The target is a LytTR family transcriptional regulator from Cytophagia, with the sequence: MNSQLLANPFAQAPLLAPPSETLHRIVISYGGRQIVIPTDQLTHLEAEGNYTFLCTREGKRYLMSKTLKSYEALLDERCFVRVHKSTIVNINYLTEMGTDSDRFIKLQSGKVIAVSRRKVKDLQLVLSPFMRIV

The starting design is a helical minibinder of 82 residues: QMSGEEVVDIIYQIIDMIREGKGPEKALKFLLKLVAEEGAKVEEEKLEEIFEKIEKIKDTKLKQALKKIIELAKELRKKKQQ

Co-folded model of the target and the binder:
């Protein structure tokens, strides 16, 4: 599987078909309506107890009754990486990542998220097809 | 840190979950936690709007539980204004 590098070294638009059972859209109840949120508009997901916030690129947060673990299983693992117990990030919105001694990522919003030691390898594996050696 | 506007939005989302029968006991606990931590940020006008939304709930037990939690936000706001 080959990938094409984009101008943003952490963003990737591979021509790979997503797995057939991953979510591409999430239907939510909000404001008395059903709203469809494409998963590619999610920058990250945050756990709050057994609830999950879906966080969009516009800064809106939607509260869902599913757990973070449930979303981890349903989202495209090539894009969505659990970086610690309470956060899944979409790597297409990464703008900065710490090096050896400084475990963090930064999203396009400017939000800085710690990456737990146990999750560094998982993050590196997802990023490896898209990383440019610098 | 959440703005008061964001706190109100999350309160409405929690109330909607409760009205839809999506785990009302857990949702009430989350609402209580949110209000205890962030409720003082909610403007009085917004509190009155939230009370009006709660009054439309048919389940009396649920309505009273919600009212008690939102009253805490009102009390926390009064303390902060002193």
């Amino acid at each position: 599987m080959n990938s094409q590098l984009l101008a943003n070294p952490f963003a990737q638009a591979p021509l790979l078909a997503p797995p057939s059972e991953t979510l591409h859209r999430i239907v939510i109840s909000y404001g008395g309506r059903q709203i469809v949120i494409p998963t590619d508009q999610l920058t990250h997901l945050e756990a709050e107890g057994n609830y999950t916030f879906l966080c969009t690129r516009e800064g809106k947060r939607y509260l869902m009754s599913k757990t973070l673990k449930s979303y981890e299983a349903l989202l495209d693992e090539r894009c969505f990486v659990r970086v610690h117990k309470s956060t899944i990030v979409n790597i297409n919105y990464l703008t900065e990542m710490g090096t050896d001694s400084d475990r963090f990522i930064k999203l396009q919003s400017g939000k800085v998220i710690a990456v737990s030691r146990r999750k560094v390898k998982d993050l590196q594996l997802v990023l490896s097809p898209f990383m440019r050696i610098v | 840190q959440m703005s008061g506007e964001e706190v109100v939005d999350i309160i409405y989302q929690i109330i909607d979950m409760i009205r839809e029968g999506k785990g009302p006991e857990k949702a009430l606990k989350f609402l209580l936690k949110l209000v205890a931590e962030e409720g003082a940020k909610v403007e009085e006008e917004k509190l009155e709007e939230i009370f009006e939304k709660i009054e439309k709930i048919k389940d009396t037990k649920l309505k009273q539980a919600l009212k008690k939690i939102i009253e805490l936000a009102k009390e926390l706001r009064k303390k902060k204004q002193q």

The site lies mostly on the target's strands. Tyr30, Tyr51, Phe53 and Leu63 offer aromatic and aliphatic surface, Glu48, Lys60 and Arg61 supply charges, and loops add Gly31, Asn50 and Ser65.

On helix 1 of the starting binder, Glu6 forms a salt bridge with target Arg61, and Asp9 engages target Tyr30 and Lys60. Binder Ile10 rests on target Phe53, Gln13 hydrogen-bonds to the target backbone, and Met17 covers a patch around target Tyr51 and Leu63. On helix 2, Lys26, Ala27 and Phe30 meet target Tyr51, while Lys33 pairs with target Glu48.

All structures and binding effects described here are predicted by computation, not measured. Each variant is made from the best design so far, the incumbent, and compared with it.

## Variant 1: D9R

D9R makes the modelled interaction much weaker. Binder Asp9 hydrogen-bonds to target Tyr30 and forms a salt bridge with Lys60. Arginine loses both links, although it lies against target Tyr30 and Tyr62 and bonds to the Arg61 backbone, which binder Gln13 releases. A positive charge beside target Lys60 probably adds to the cost.

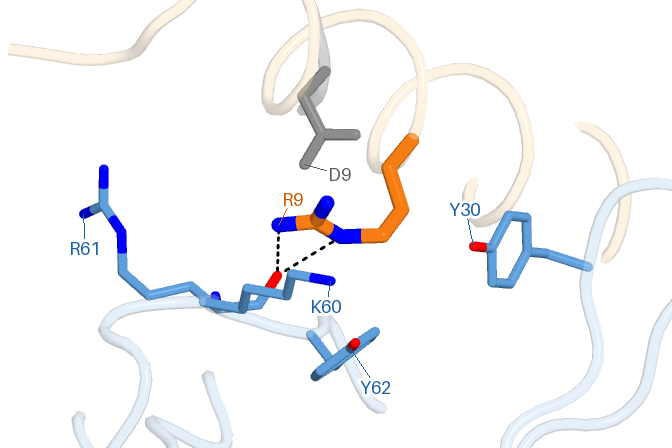
D9R in close-up, with the old side chain gray, the new one orange, and target Tyr30, Lys60, Arg61 and Tyr62 blue. Dashes in these pictures mark polar contacts in a single prediction; the text counts only contacts that most of the models share.

## Variant 2: D16M

With D16M, on helix 1, the predicted interaction is far weaker. Binder Asp16 only grazes target Gly31, yet the methionine variant cannot be placed reliably on the target. So faint a contact does not explain a loss this large.

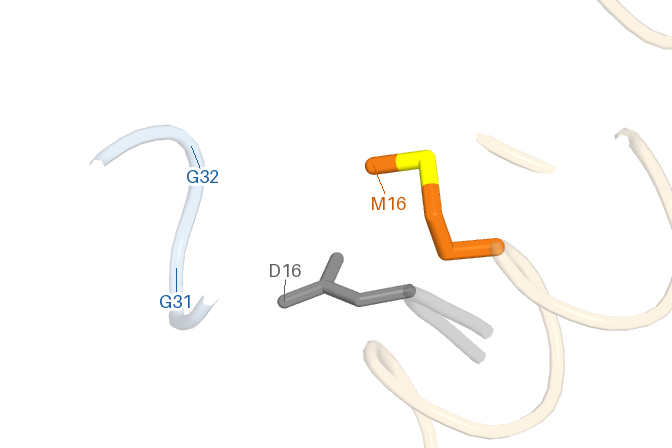
D16M beside target Gly31 and Gly32.

## Variant 3: K26N and K33H

Together, K26N and K33H greatly weaken the modelled interaction. In the incumbent, binder Lys26 leans on target Tyr51 and Lys33 pairs with target Glu48; the variant has no dependable bound arrangement. Shorter, largely uncharged side chains may give up both helix 2 contacts, but their separate effects are unknown.

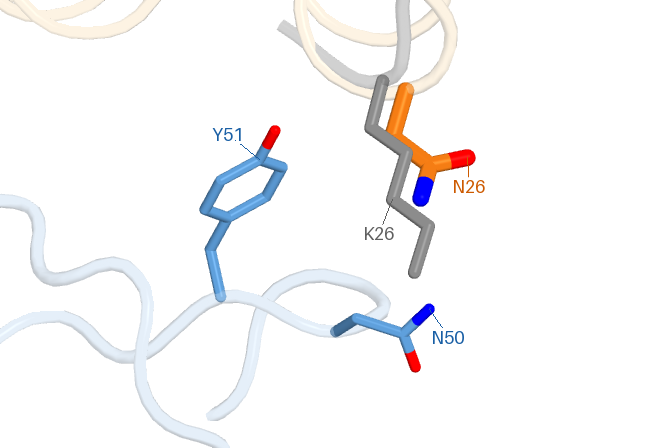
K26N with target Asn50 and Tyr51.

## Variant 4: M17L

M17L makes the modelled interaction stronger, and this variant replaces the starting design as the incumbent. Binder Met17 touches target Tyr51, Leu63, Met64 and Ser65. Leucine keeps only Tyr51 and Leu63, while Lys22, in the neighboring binder loop, settles against target Ser65. A branched, less flexible hydrophobic side chain may fit this patch better despite its shorter reach.

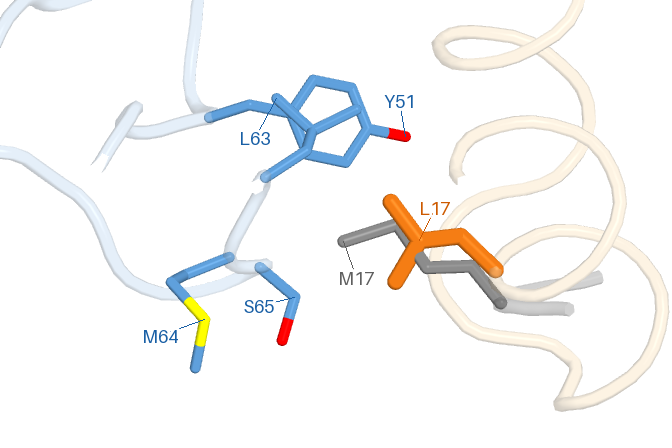
M17L among target Tyr51, Leu63, Met64 and Ser65.

## Variant 5: G23H and F30Y

The predicted interaction gets weaker when G23H is combined with F30Y. Binder loop position 23 keeps its backbone hydrogen bond to target Tyr51, and tyrosine at position 30 meets target Glu48, Phe53 and Leu63 just as phenylalanine does. These contacts reveal neither the cause nor which substitution is responsible.

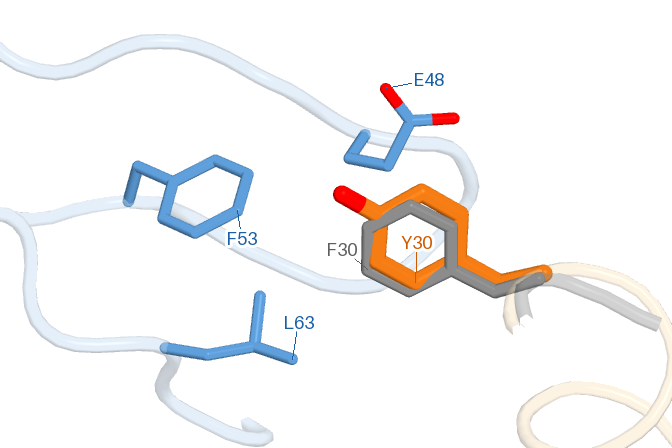
F30Y with target Glu48, Phe53 and Leu63.

## Variant 6: K26R

K26R leaves the modelled interaction about the same and is not carried forward. In this incumbent, binder Lys26 only brushes target Asn50 and Tyr51, whereas arginine lies against both. Either long, positive side chain seems acceptable, and the closer contact brings no clear benefit.

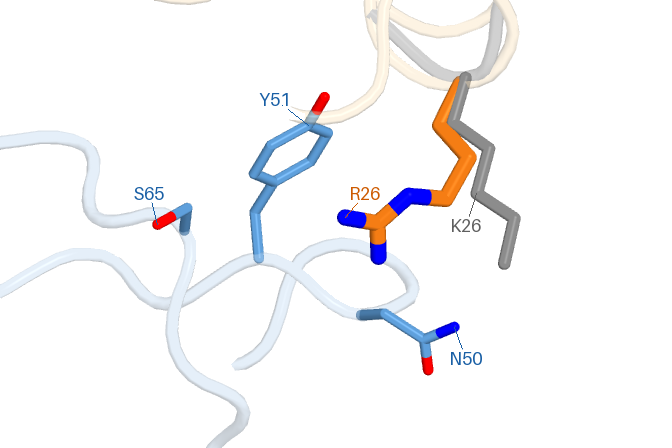
K26R near target Asn50, Tyr51 and Ser65.

## Variant 7: E6R

The charge reversal E6R weakens the predicted interaction sharply. Binder Glu6 forms a salt bridge with target Arg61, and with arginine in its place no convincing complex emerges. The likely reason is that an attractive pair has become two like charges.

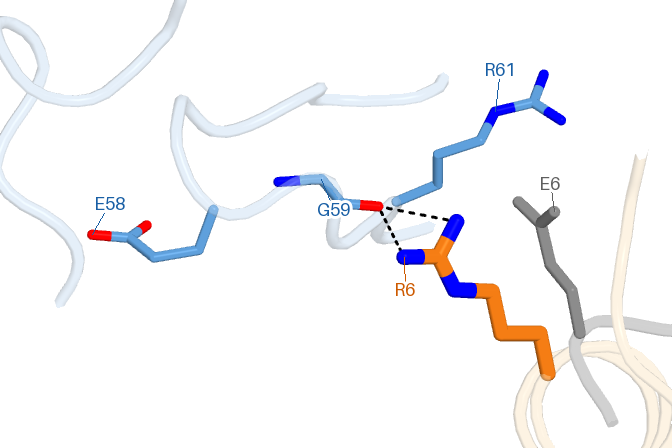
E6R with target Glu58, Gly59 and Arg61.

## Variant 8: F30N

A far weaker modelled interaction follows from F30N. The ring of binder Phe30 lies across target Glu48, Phe53 and Leu63, while the asparagine variant has no well-defined placement. A small polar amide probably cannot cover this largely nonpolar surface.

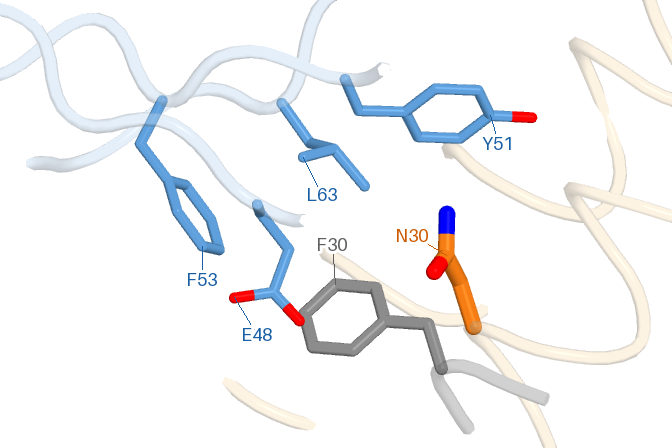
F30N facing target Glu48, Tyr51, Phe53 and Leu63.

## Variant 9: D9E

D9E leaves the predicted interaction much weaker. Glutamate retains the hydrogen bond to target Tyr30 and the salt bridge with Lys60, but no longer nestles against Tyr30. Binder Lys22 loses its contacts with target Tyr51 and Ser65, although binder Asp16 gains a hydrogen bond to the target Gly31 backbone. Charge alone appears insufficient: the extra methylene may disturb how the binder sits.

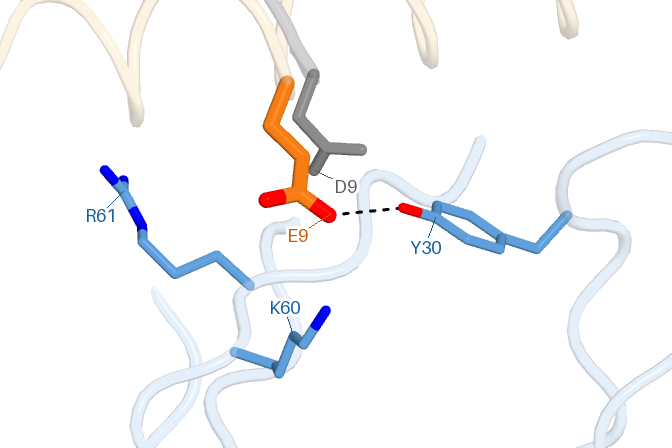
D9E with target Tyr30, Lys60 and Arg61.

## Variant 10: M2Q and D9G

Pairing M2Q with D9G weakens the modelled interaction severely. Binder position 2 skims target Arg61 before and after. Glycine at position 9 loses the bonds to target Tyr30 and Lys60, while binder Gln13 lets go of the target Arg61 backbone and binder Lys22 leaves target Ser65. The contact changes point toward D9G, but neither substitution is tested alone.

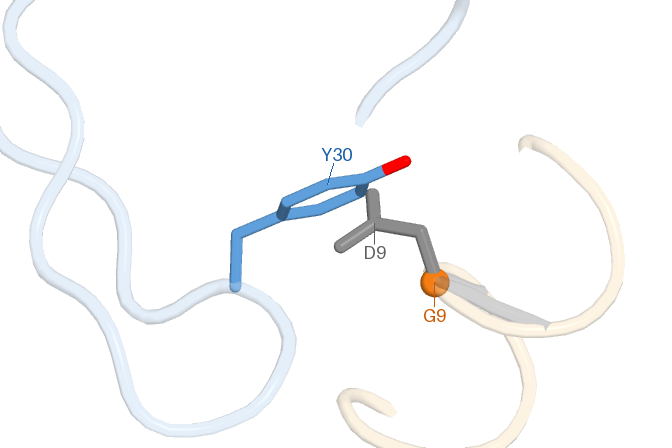
D9G beside target Tyr30, with the old binder laid onto the new pose.

## Variant 11: K79E

The predicted interaction is essentially unchanged by K79E, so the incumbent stays. Position 79, on binder helix 4, has no lasting contact with the target as either residue, which probably explains why its charge can be reversed.

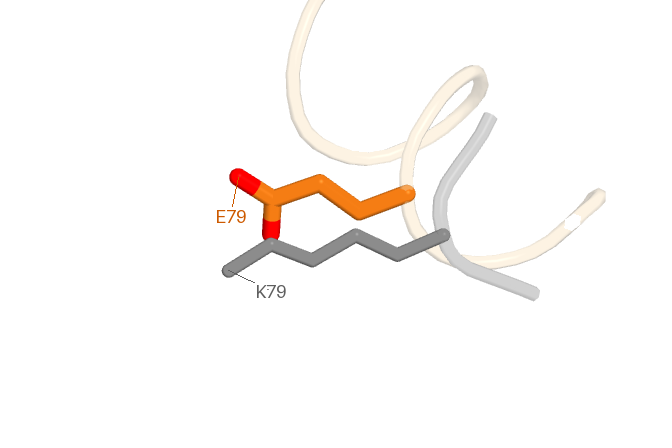
K79E, with no target residue near enough to draw.

## Variant 12: E6D and I14R

With E6D and I14R, the modelled interaction becomes far weaker. In the incumbent, Glu6 pairs with target Arg61 and Ile14 lightly touches target Leu63; the variant's position on the target is uncertain. Aspartate may be too short for the salt bridge, or arginine may bring charge too near a hydrophobic patch. The two effects cannot be separated here.

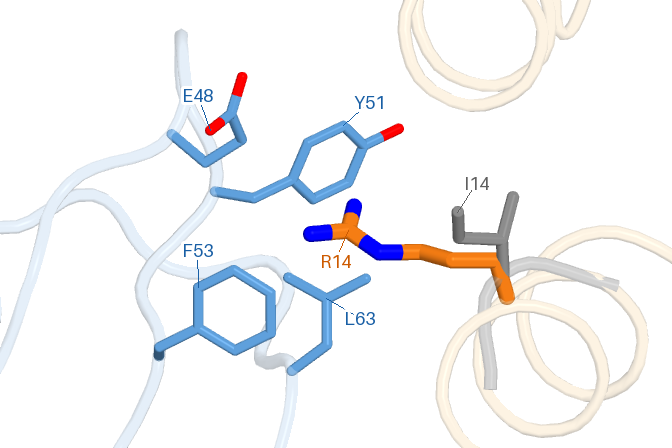
I14R with target Glu48, Tyr51, Phe53 and Leu63, the variant laid onto the earlier design's pose.

## Variant 13: Q13E

Q13E greatly weakens the predicted interaction. Binder Gln13 sits against target Tyr30 and Leu63 and hydrogen-bonds to the backbone of Arg61 and Leu63. The glutamate variant finds no reliable placement. Glutamine's amide both donates and accepts hydrogen bonds, whereas a carboxylate only accepts, so the similar shape probably cannot preserve this pairing with the strand.

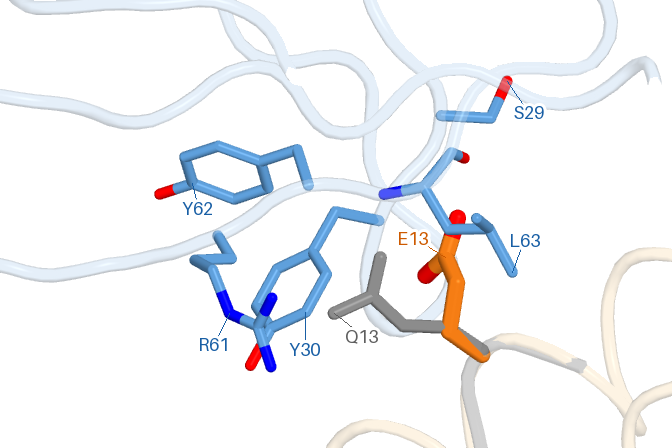
Q13E with target Ser29, Tyr30, Arg61, Tyr62 and Leu63, the variant laid onto the earlier design's pose.

## Variant 14: A27G and E43P

With A27G and E43P, the modelled interaction gets stronger, and both join M17L in the incumbent. Binder position 27 keeps its backbone hydrogen bond to target Tyr51, and binder Phe30 regains contact with that tyrosine. Loop position 43 makes no persistent target contact either way. Removing a methyl group may let helix 2 settle closer, and proline may stiffen the binder loop, but the gain can only be assigned to the pair.

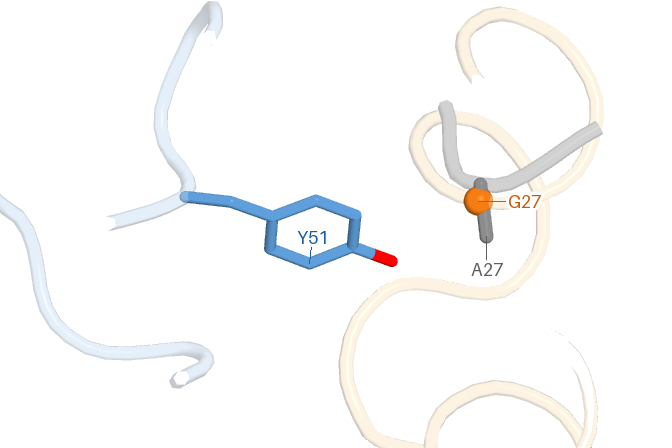
A27G beside target Tyr51.

## Variant 15: Q13Y and K26S

Q13Y plus K26S gives a much weaker predicted interaction, and the binder shifts on the site. Binder Tyr13 still touches target Tyr30 but bonds to the backbone of Ser65 in place of Arg61 and Leu63. Binder Ser26 hardly reaches target Asn50, where lysine contacts both Asn50 and Tyr51. Binder Asp9 trades its bonds to target Tyr30 and Lys60 for a salt bridge with Arg33. The bulky ring may displace helix 1, though K26S could also contribute.

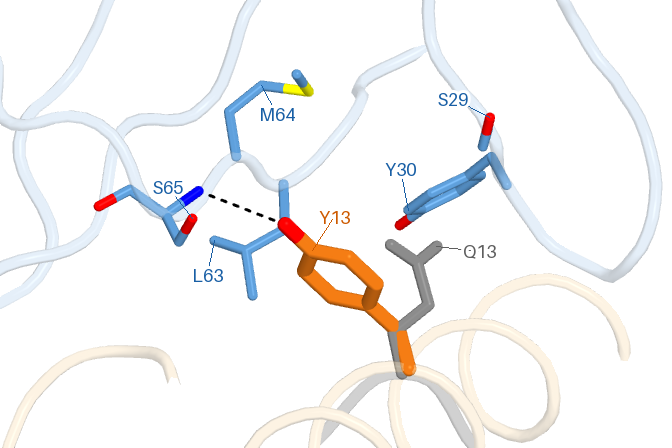
Q13Y with target Ser29, Tyr30, Leu63, Met64 and Ser65, the old binder laid onto the new pose.

## Variant 16: L17D

The modelled interaction is far weaker after L17D. Binder Leu17 rests on target Tyr51 and Leu63, and aspartate there leaves no trustworthy bound structure. Since methionine and leucine both fit, the likely problem is burying a short, charged group against nonpolar surface.

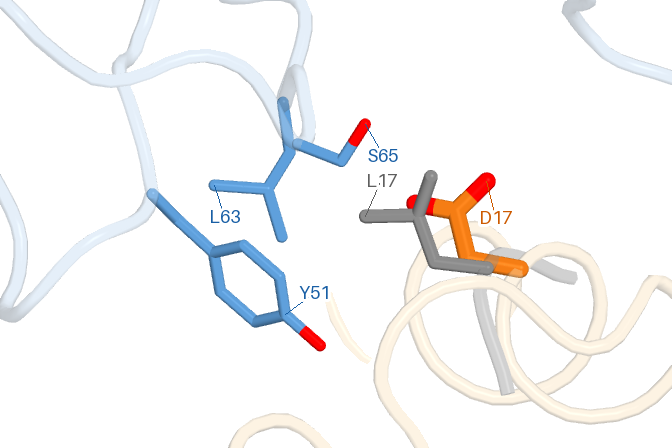
L17D with target Tyr51, Leu63 and Ser65, the variant laid onto the earlier design's pose.

## Variant 17: F30Y

On its own, F30Y makes no appreciable difference to the predicted interaction and is not kept. Tyrosine preserves the contacts with target Glu48, Phe53 and Leu63, though not Tyr51, so either ring seems to serve. This hints that G23H contributes to the loss in variant 5, although the incumbent has since changed.

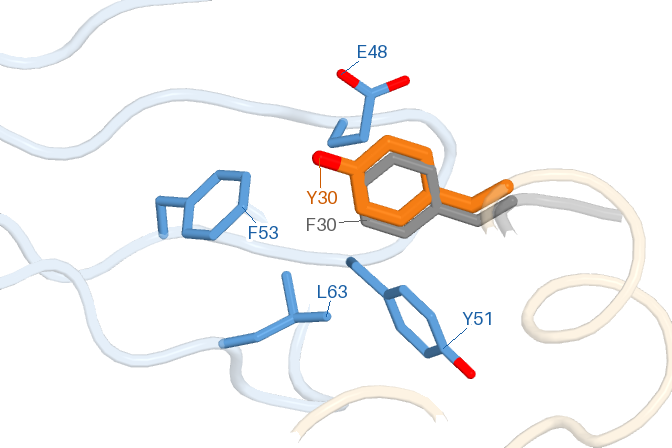
F30Y among target Glu48, Tyr51, Phe53 and Leu63.

## Variant 18: G27A and F30R

Combining G27A with F30R makes the modelled interaction much weaker. The restored binder Ala27 only grazes target Tyr51, without the backbone hydrogen bond. Binder Arg30 abandons target Tyr51, Phe53 and Leu63 and takes over the salt bridge to target Glu48 from binder Lys33. Earlier incumbents tolerate alanine, so losing the ring is the likelier cause, though F30R is not isolated.

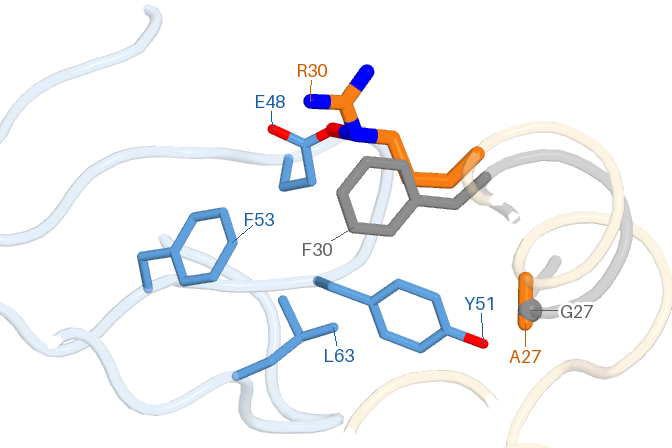
F30R and G27A with target Glu48, Tyr51, Phe53 and Leu63.

## Variant 19: Q13K

Q13K weakens the predicted interaction by a wide margin. Lysine still lies against target Tyr30 and Leu63, but bonds to the backbone of Ser29 in place of Arg61 and Leu63. Binder Asp9 and Gly27 lose their hydrogen bonds, and Leu17 parts from target Leu63. New contacts from binder Ile14 and Lys26 do not compensate. Lysine can only donate hydrogen bonds, again suggesting that this strand suits glutamine's two-way amide.

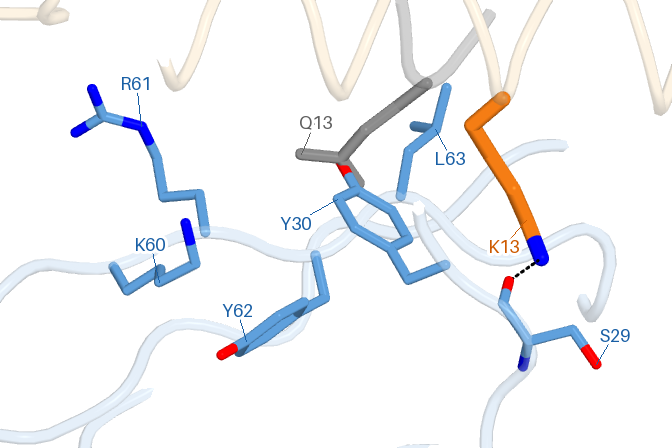
Q13K with target Ser29, Tyr30, Lys60, Arg61, Tyr62 and Leu63.

## The resulting design

The best design is variant 14, carrying M17L, A27G and E43P: QMSGEEVVDIIYQIIDLIREGKGPEKGLKFLLKLVAEEGAKVPEEKLEEIFEKIEKIKDTKLKQALKKIIELAKELRKKKQQ

Its modelled interaction is far stronger than that of the starting design, and its interface is predicted with confidence.

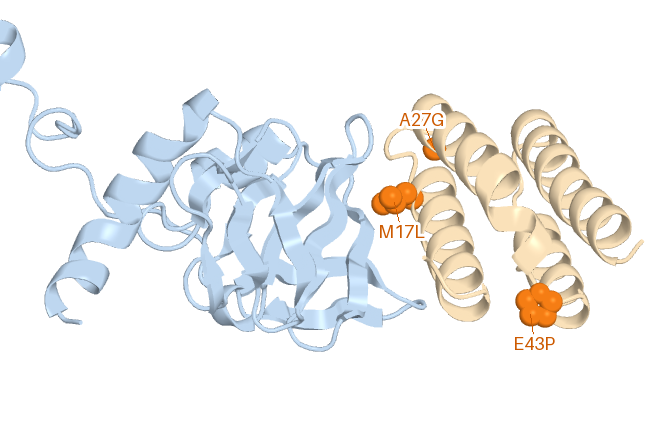
The whole final complex, with the target pale blue, the binder pale orange, and the side chains changed by M17L, A27G and E43P as orange spheres.

## What this target wants from a binder

On binder helix 1, the predictions favor closely matched polar residues: glutamate at position 6 for target Arg61, aspartate at 9 for target Tyr30 and Lys60, and glutamine at 13 for the target's strand backbone. Positive charge is disfavored at all three, and even the conservative D9E and Q13E carry large predicted costs. Binder Asp16 is also preferred over methionine, for reasons the contacts leave open.

Over target Tyr51, Phe53 and Leu63, the predictions favor hydrophobic cover, with leucine at binder position 17 and phenylalanine or tyrosine at 30. Binder Ile10 also contacts this patch but is never varied. Small polar or charged replacements at 17 and 30 are best avoided.

Target Tyr51 also hydrogen-bonds to the binder backbone at Lys22, Gly23 and Gly27, the last favored in combination with Pro43. Nearby, lysine and arginine serve about equally at binder position 26, and binder Lys33 pairs with target Glu48. The predictions favor keeping long, positive side chains at these two positions over shortening and neutralizing both.